Target, a probable glycine cleavage system H protein from the Asgard group (possibly one domain of it): MSKGTSKATKVIDGLYYTKEHEWARVEGDLVVVGITDYAQHALHEITFVEIMQSGTTLNAGEECGLVESMKASSDVFSPVSGQIVEVNTSLEDSPETVNEDPYGKGWMYKIRPSNLKADLKKLMDSKAYASFVASKT

Starting design, an 89-residue minibinder: DRERDREELIRALHEMMRAVRKEARGSPRAQRVLLRVRRAMRRELEEELGRFDHREVARSGRPRLLEIFRRRARREGADLRLFEAVERI

The two are predicted to dock like this:
């Protein structure tokens, strides 16, 4: 529930979302992935981010990284099948960027999808994700 | 205090895993093993702090983390280079 709090959680239109609180943005033949504003709030100050290296092949739903804070540790799951082509290595030295700009500078990796159309059918759009998050509070 | 001891151990875990991570470069399999080991170590450490005197757990510090790493890494099938890397810490 984002109403009545000191800071409302953001959900960005045009993205796809997982139940594990990842977002996916389709950019040409690549998909950019990160964690949502809801997820970074739940973790508090993020101190560690690691994603599987470029060249790694993933199945949709497969764990492919880890995000930690002093409060909690959470896996990162891939929203789509494909091969990682780029990882945001700036997060190694500045993981707090995920807290500051989860949908922009806090992006985590880019993946070249192998089954995009079918994978996207299983994901939520922004409206569905906002409802999902509201039901969790 | 309990929270300070916990934070010091978690920070030490982070530093240990950062040091070993270099040995997994170029090997997605080794990297996945280390991510799973880190997750398991974090969970085991949190459980110990909840079950035992936090001062005793903290006093064992780095030797305790090494013991946990060896057990968890063996379970996950880590190769010899990862064990050698952690021994250099």
């Amino acid at each position: 529930m984002s109403k009545g709090t000191s800071k409302a959680t953001k959900v960005i239109d045009g993205l796809y979302y997982t139940k594990e609180h990842e977002w996916a943005r389709v950019e040409g033949d690549l998909v950019v992935v990160g964690i949502t504003d809801y997820a970074q709030h739940a973790l508090h100050e993020i101190t560690f981010v690691e994603i599987m290296q470029s060249g790694t092949t993933l199945n949709a739903g497969e764990e492919c990284g880890l995000v930690e804070s002093m409060k909690a540790s959470s896996d990162v799951f891939s929203p789509v099948s494909g091969q990682i082509v780029e990882v945001n290595t700036s997060l190694e030295d500045s993981p707090e960027t995920v807290n500051e700009d989860p949908y922009g500078k806090g992006w985590m990796y880019k993946i070249r999808p192998s089954n995009l159309k079918a994978d996207l059918k299983k994901l939520m759009d922004s409206k569905a994700y906002a409802s999902f998050v509201a039901s969790k509070t | 205090d309990r929270e300070r001891d916990r934070e010091e151990l978690i920070r030490a875990l982070h530093e240990m895993m950062r040091a070993v991570r270099k040995e997994a470069r170029g090997s997605p399999r080794a990297q996945r093993v280390l991510l799973r080991v880190r997750r398991a170590m974090r969970r085991e450490l949190e459980e110990e702090l909840g079950r035992f005197d936090h001062r005793e757990v903290a006093r064992s510090g780095r030797p305790r983390l090494l013991e946990i790493f060896r057990r968890r890494a063996r379970r996950e099938g880590a190769d010899l280079r990862l064990f050698e890397a952690v021994e250099r810490i």

The site is mostly strands and loops. The target offers nonpolar side chains at Phe48, Met52, Leu66 and Met70, a polar loop residue at Gln53, and acids at Glu50, Glu62, Glu63, Glu68 and Asp75. The binder meets them with its first two helices, both rich in arginine, and the loop between them. All structures and effects here come from a structure prediction model and may not reflect real binding. Each variant is built on the best design so far, which I call the reference, and substitutions are always in the binder.

The first variant is Arg21Asn/Ser27Gln/Arg32Met/Leu35Lys. In the starting binder, Arg21 pairs with target Glu50 and Arg32 with target Glu62, Ser27 grazes target Gln53, and Leu35 rests on target Glu50 and Met52. When these substitutions are applied, predicted binding weakens sharply. Asn21 makes only a hydrogen bond to target Glu50, Met32 keeps only the packing on target Met52, and Lys35 pairs with target Glu63, which binder Arg36 gives up. One new ion pair on helix 2 probably cannot repay the lost pairs and packing, though the four effects cannot be separated.

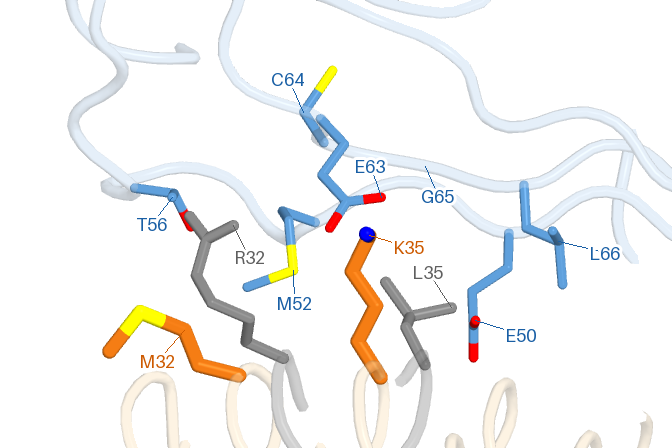
Leu35Lys and Arg32Met, with old side chains in gray, new ones in orange, and target residues including Glu50, Met52 and Glu63 in blue. In every panel, a dashed line is a polar contact in that particular model; the text follows the consensus of the predictions, so the two can differ.

Arg25Tyr/Pro28Ala/Arg32Gly/Arg39Glu changes two residues beside target Gln53 and two helix 2 arginines that pair with target Glu62 and Asp75. It is likely a major setback. The model finds no reliable placement for the binder, so there are no new contacts to read. Removing one positive charge and reversing another on this acidic surface is a plausible cause.

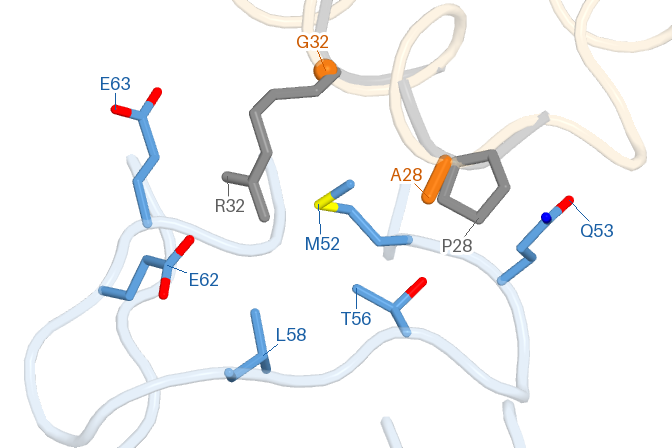
Arg32Gly and Pro28Ala near target Met52, Gln53, Glu62 and Glu63.

His14Gln replaces a helix 1 residue that lies against target Phe48. With it, the binder is predicted to grip the target about the same, and the reference stays. Gln14 keeps that packing and adds a hydrogen bond to target Thr47. An exposed hydrogen bond often gains little, because both partners give up water to form it.

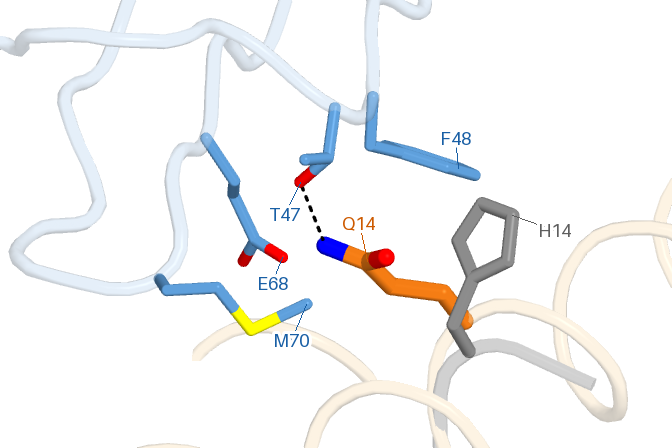
His14Gln with target Thr47, Phe48, Glu68 and Met70.

Ile10Thr/Arg36Glu alters a helix 1 contact with target Met70 and a helix 2 salt bridge to target Glu63. The computed verdict is greatly reduced binding. The pose is too uncertain to inspect, but threonine offers the methionine less nonpolar surface, and Glu36 would put an acid beside an acid. Either could contribute.

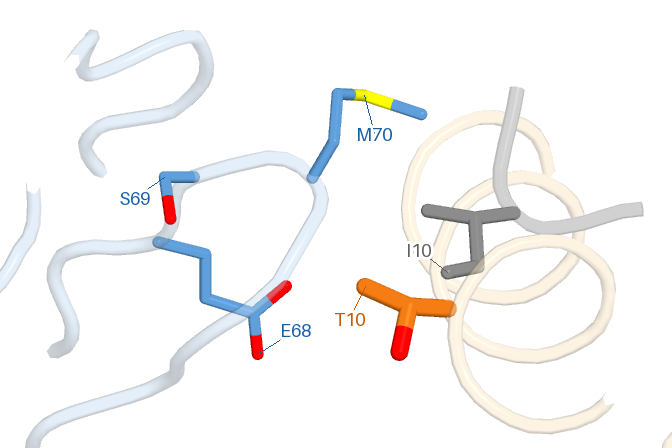
Ile10Thr with target Glu68, Ser69 and Met70.

In Glu7Leu/Ser27Gly/Pro28Met/Arg42Ser, the outgoing Glu7 touches target Met70, while Ser27 and Pro28 sit by target Gln53. Binder Arg42 pairs with target Glu68 and hydrogen bonds to the backbone of target Ser69 and Met70. In the model, this set appears to compromise binding severely, and no dependable complex emerges. I suspect position 42, since serine is too short to reproduce those interactions, but it is not tested alone.

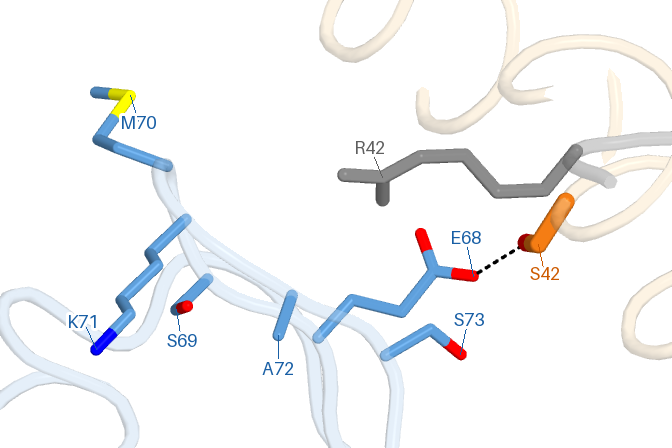
Arg42Ser beside the target stretch from Glu68 to Ser73.

Arg11Leu/Arg36His/Arg39Thr/Arg42Asn exchanges a helix 1 arginine that brushes target Met70 and three on helix 2 that pair with target Glu63, Asp75 and Glu68. The prediction is a large regression from the reference. The docking is unresolved, plausibly because the shorter, largely neutral replacements no longer complement those acids.

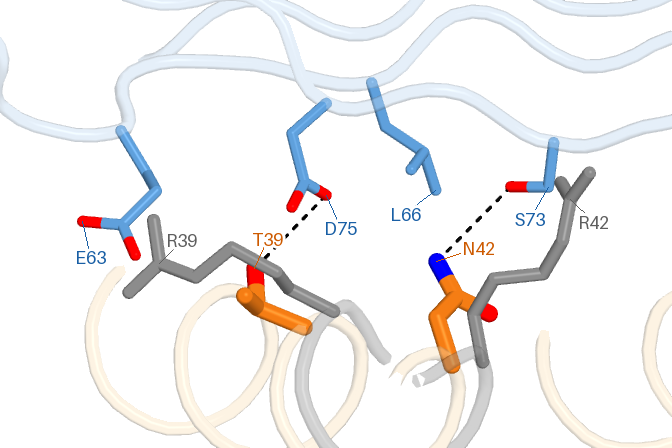
Arg42Asn and Arg39Thr with target Glu63, Leu66, Ser73 and Asp75, the old binder overlaid on the new pose.

Ile10Leu/Arg36Lys/Arg39Pro/Arg42Glu involves the same three salt bridges, plus the isoleucine on target Met70. When it is applied, modelled contact with the target weakens greatly, leaving no trustworthy pose. The first two substitutions are conservative, so the likelier causes are a proline inside helix 2 and a glutamate facing target Glu68.

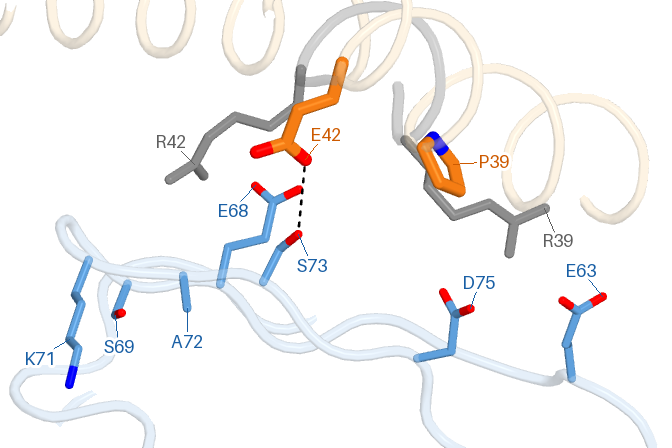
Arg42Glu and Arg39Pro near target Glu63, Glu68, Ser73 and Asp75.

Glu7Leu/His14Ile changes helix 1 residues that lean on target Met70 and Phe48, respectively. It is likely a setback. Leu7 still meets the methionine, but Ile14 loses the phenylalanine and only skims its surroundings, while binder Arg18 and Arg21 pick up contacts. Since histidine and glutamine both reach target Phe48, the short, branched isoleucine may be a poor shape for position 14.

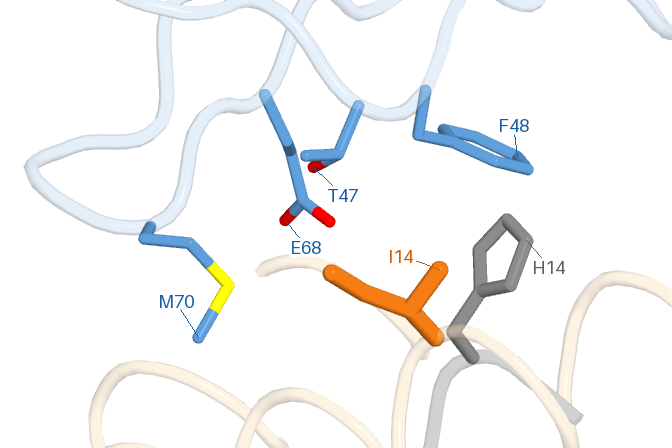
His14Ile with target Thr47, Phe48, Glu68 and Met70.

Ala24Leu/Ser27Asn/Arg32Asp/Arg36Tyr covers two residues near target Gln53, Ala24 bonding to it through its own backbone, and the arginines paired with target Glu62 and Glu63. With these substitutions, the binder is expected to grip far worse. The model cannot settle on a pose, which would fit the loss of two salt bridges and the arrival of an aspartate near both acids.

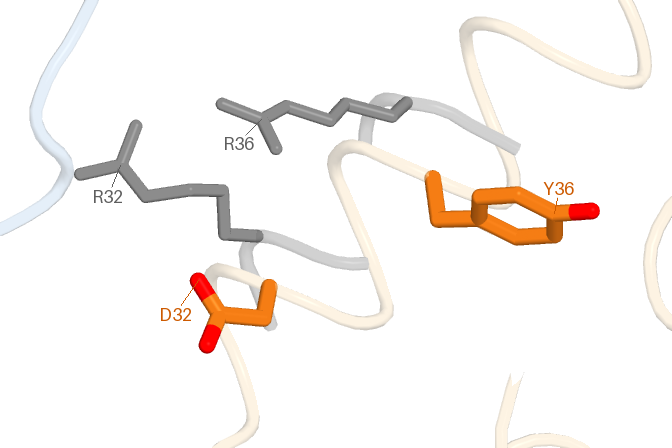
Arg32Asp and Arg36Tyr, with the old binder overlaid on the new pose and no target residues drawn.

In Arg18His/Pro28Leu/Arg32Asn/Leu35Tyr, the original Arg18 has no steady partner, Pro28 touches target Gln53, and Arg32 and Leu35 both cover target Met52. The predicted verdict is much reduced binding, without a reliable structure to explain it. Asn32 cannot keep the salt bridge to target Glu62, and tyrosine may be too bulky at position 35.

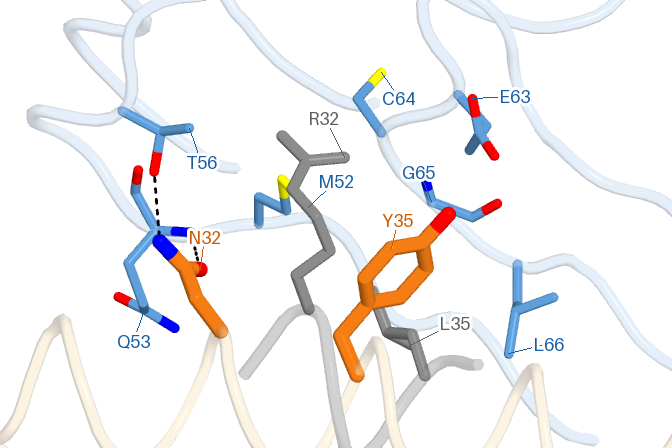
Leu35Tyr and Arg32Asn near target Met52, Gln53, Glu63 and Leu66.

Arg21Thr/Gln31Ala changes two partners of target Glu50. Binder Arg21 forms the salt bridge, and Gln31 hydrogen bonds to that acid, to target Gln53 and to the nearby target backbone. By the model's account, the pair appears to compromise binding badly. No clear pose remains, probably because neither short side chain can sustain this polar network.

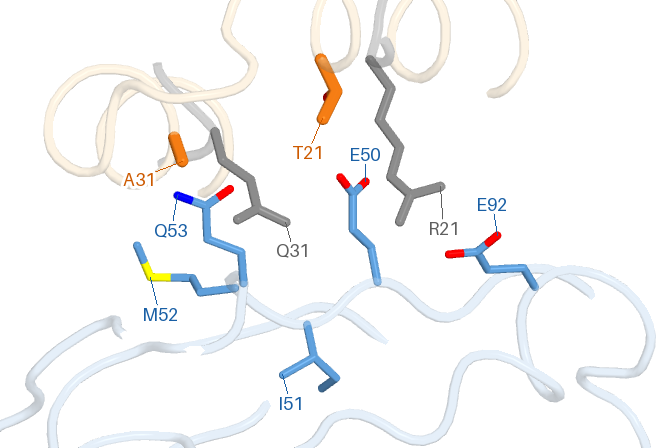
Gln31Ala and Arg21Thr with target Glu50, Ile51, Met52, Gln53 and Glu92.

Pro28Gln replaces the proline at the start of helix 2, which sits against target Gln53. It comes out as a predicted regression from the reference. Gln28 reaches target Thr56 and the backbone of target Gly55 and Thr57, but binder Gln31 loses its bonds to target Glu50 and Ile51, and Ala24 its bond to target Gln53. The new contacts seem to come at the expense of more useful ones.

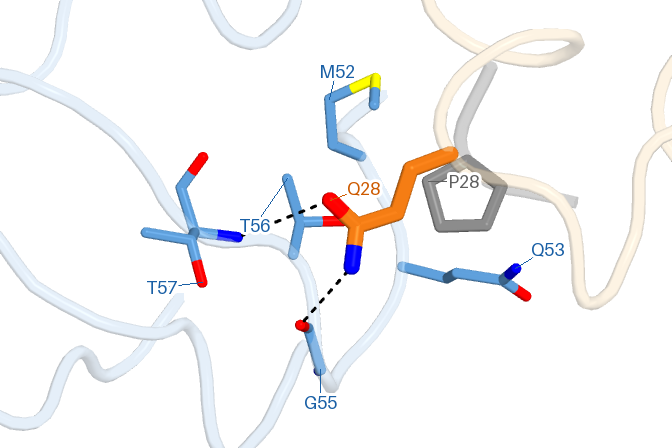
Pro28Gln with target Met52, Gln53, Gly55, Thr56 and Thr57.

Arg38Ile replaces a helix 2 arginine that lies across target Phe48 and Leu66 and pairs with target Glu68. When it is applied, contact with the target is predicted to strengthen, and this variant becomes the reference. Ile38 keeps both nonpolar contacts, binder Met17 joins it on target Phe48, and His14 gains a hydrogen bond to target Thr47. The salt bridges from binder positions 38 and 36 both disappear, so neither looks essential. A more compact side chain may simply fit this patch better.

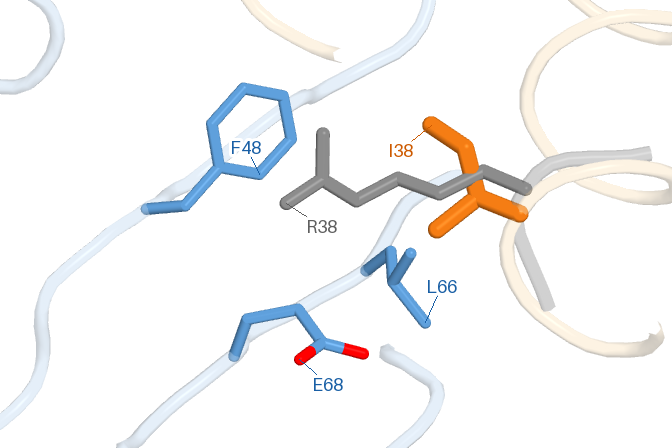
Arg38Ile with target Phe48, Leu66 and Glu68.

Arg6Pro/Arg36Glu is built on the Ile38 design, where Arg6 bonds to the backbone of target Met70 and Lys71 and Arg36 has no lasting contact. It is likely a setback. Pro6 loses those bonds and may disturb helix 1, while Glu36 lands close to target Glu63. That suggests even a position with no partner can be sensitive to charge, though the two effects are confounded.

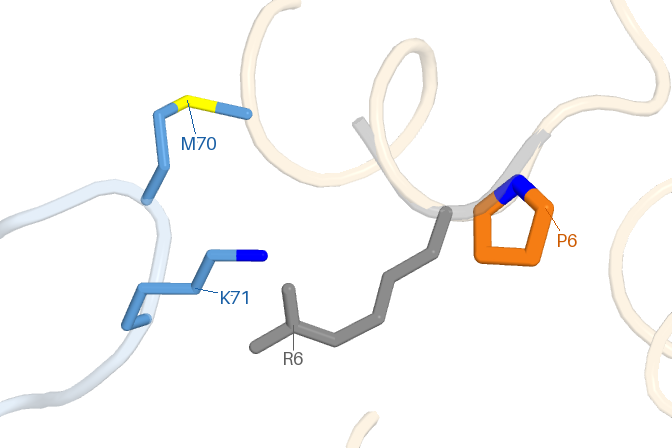
Arg6Pro with target Met70 and Lys71.

Gln31His/Ile38His changes the glutamine bonded to target Glu50, Ile51 and Gln53, and the isoleucine on target Phe48 and Leu66. With both histidines, the binder is predicted to grip better, and they are carried forward. His31 keeps the bonds to target Glu50 and Gln53 and packs against the latter, though it drops the bond to target Ile51. His38 retains the nonpolar contacts and hydrogen bonds to target Glu68. The binder backbone at Ala24 and Ser27 also bonds to target Gln53. Rings that both pack and hydrogen bond plausibly suit these mixed patches, but neither earns the credit alone.

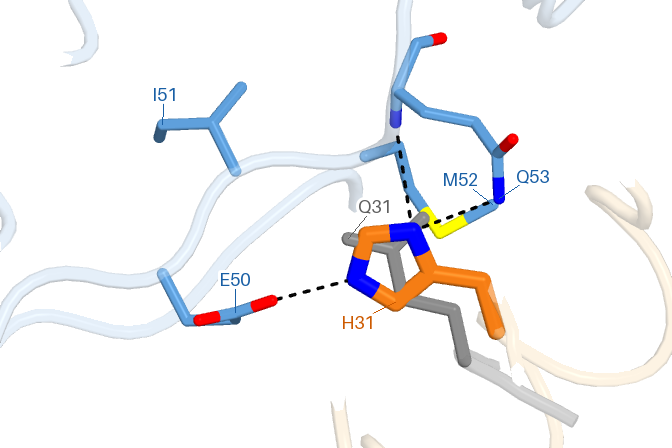
Gln31His with target Glu50, Ile51, Met52 and Gln53.

In Val20Leu/Ser27Gln/Pro28Ile/Ala40Gly, the old Val20 and Ala40 make no steady target contact, Ser27 has its backbone bond to target Gln53, and Pro28 touches target Gln53 and Thr56. The computed verdict is improved binding, making this the reference. Ile28 keeps the proline's contacts and extends to target Gly55, Gln27 only grazes target Gln53, and Leu20 and Gly40 stay out of contact. Broader packing at position 28 is the visible candidate, although effects within the binder could also matter.

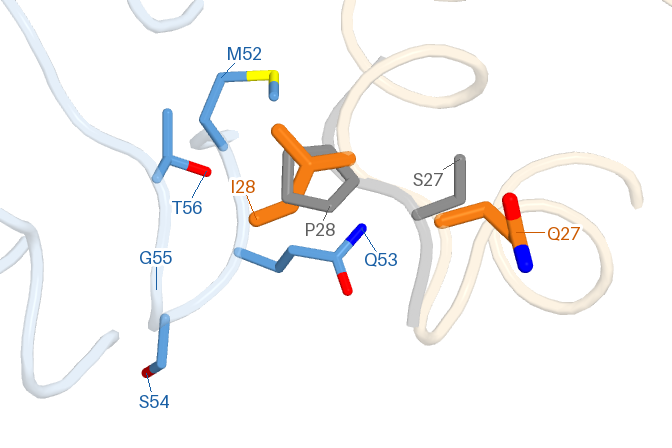
Pro28Ile and Ser27Gln beside the target stretch from Met52 to Thr56.

Glu7Arg/Arg18Asp/Arg21Leu/Gly26Ala acts on helix 1 and the loop. In the reference, Glu7 touches target Met70, Arg18 engages target Thr47 and Phe48, Arg21 pairs with target Glu50, and the Gly26 backbone bonds to target Gln53. In the prediction, the set appears to compromise binding heavily, and the binder has no settled position. Losing the two arginines is a reasonable explanation, and alanine may also restrict the loop.

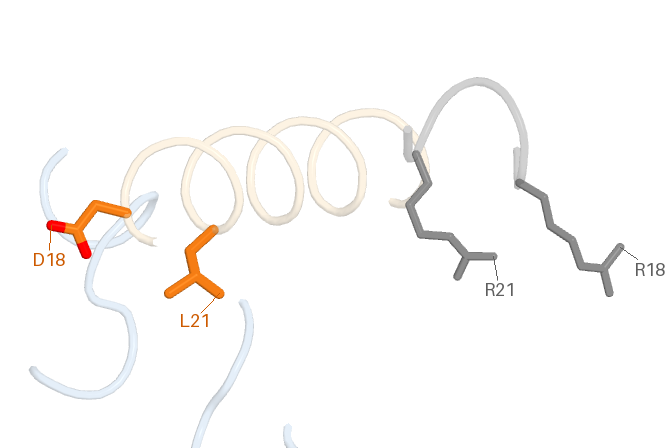
Arg21Leu and Arg18Asp, with the old binder overlaid on the new pose and no target residues drawn.

The best design overall carries Val20Leu/Ser27Gln/Pro28Ile/Gln31His/Arg38His/Ala40Gly. It is predicted to bind far better than the start, with a confidently modelled interface.

Final sequence: DRERDREELIRALHEMMRALRKEARGQIRAHRVLLRVHRGMRRELEEELGRFDHREVARSGRPRLLEIFRRRARREGADLRLFEAVERI

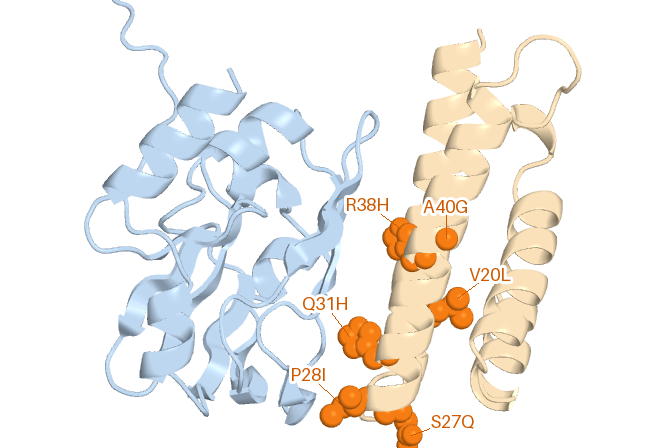
The whole final complex, with the target in pale blue, the binder in pale orange, and side chains that differ from the start as orange spheres.

For this target, the predictions favor long positive side chains facing the acids: binder Arg21 at target Glu50, Arg32 at target Glu62, Arg39 at target Glu63 and Asp75, and Arg42 at target Glu68. Every variant that replaces one of these fares far worse in the model, though always alongside other substitutions.

Among those charges, the predictions favor close packing. At binder position 38, isoleucine does better than arginine over target Phe48 and Leu66, and histidines at 31 and 38 together do better still. The best design also uses nonpolar Ile10 on target Met70, Met17 on target Phe48, Leu35 on target Met52 and Leu66, and Ile28 around target Gln53 and Thr56. Binder position 14 accepts histidine or glutamine.

The things to avoid, on these predictions, are acids facing the target's acids, prolines introduced into the contact helices, short side chains in place of the polar network around target Glu50, and new hydrogen bonds that displace existing ones.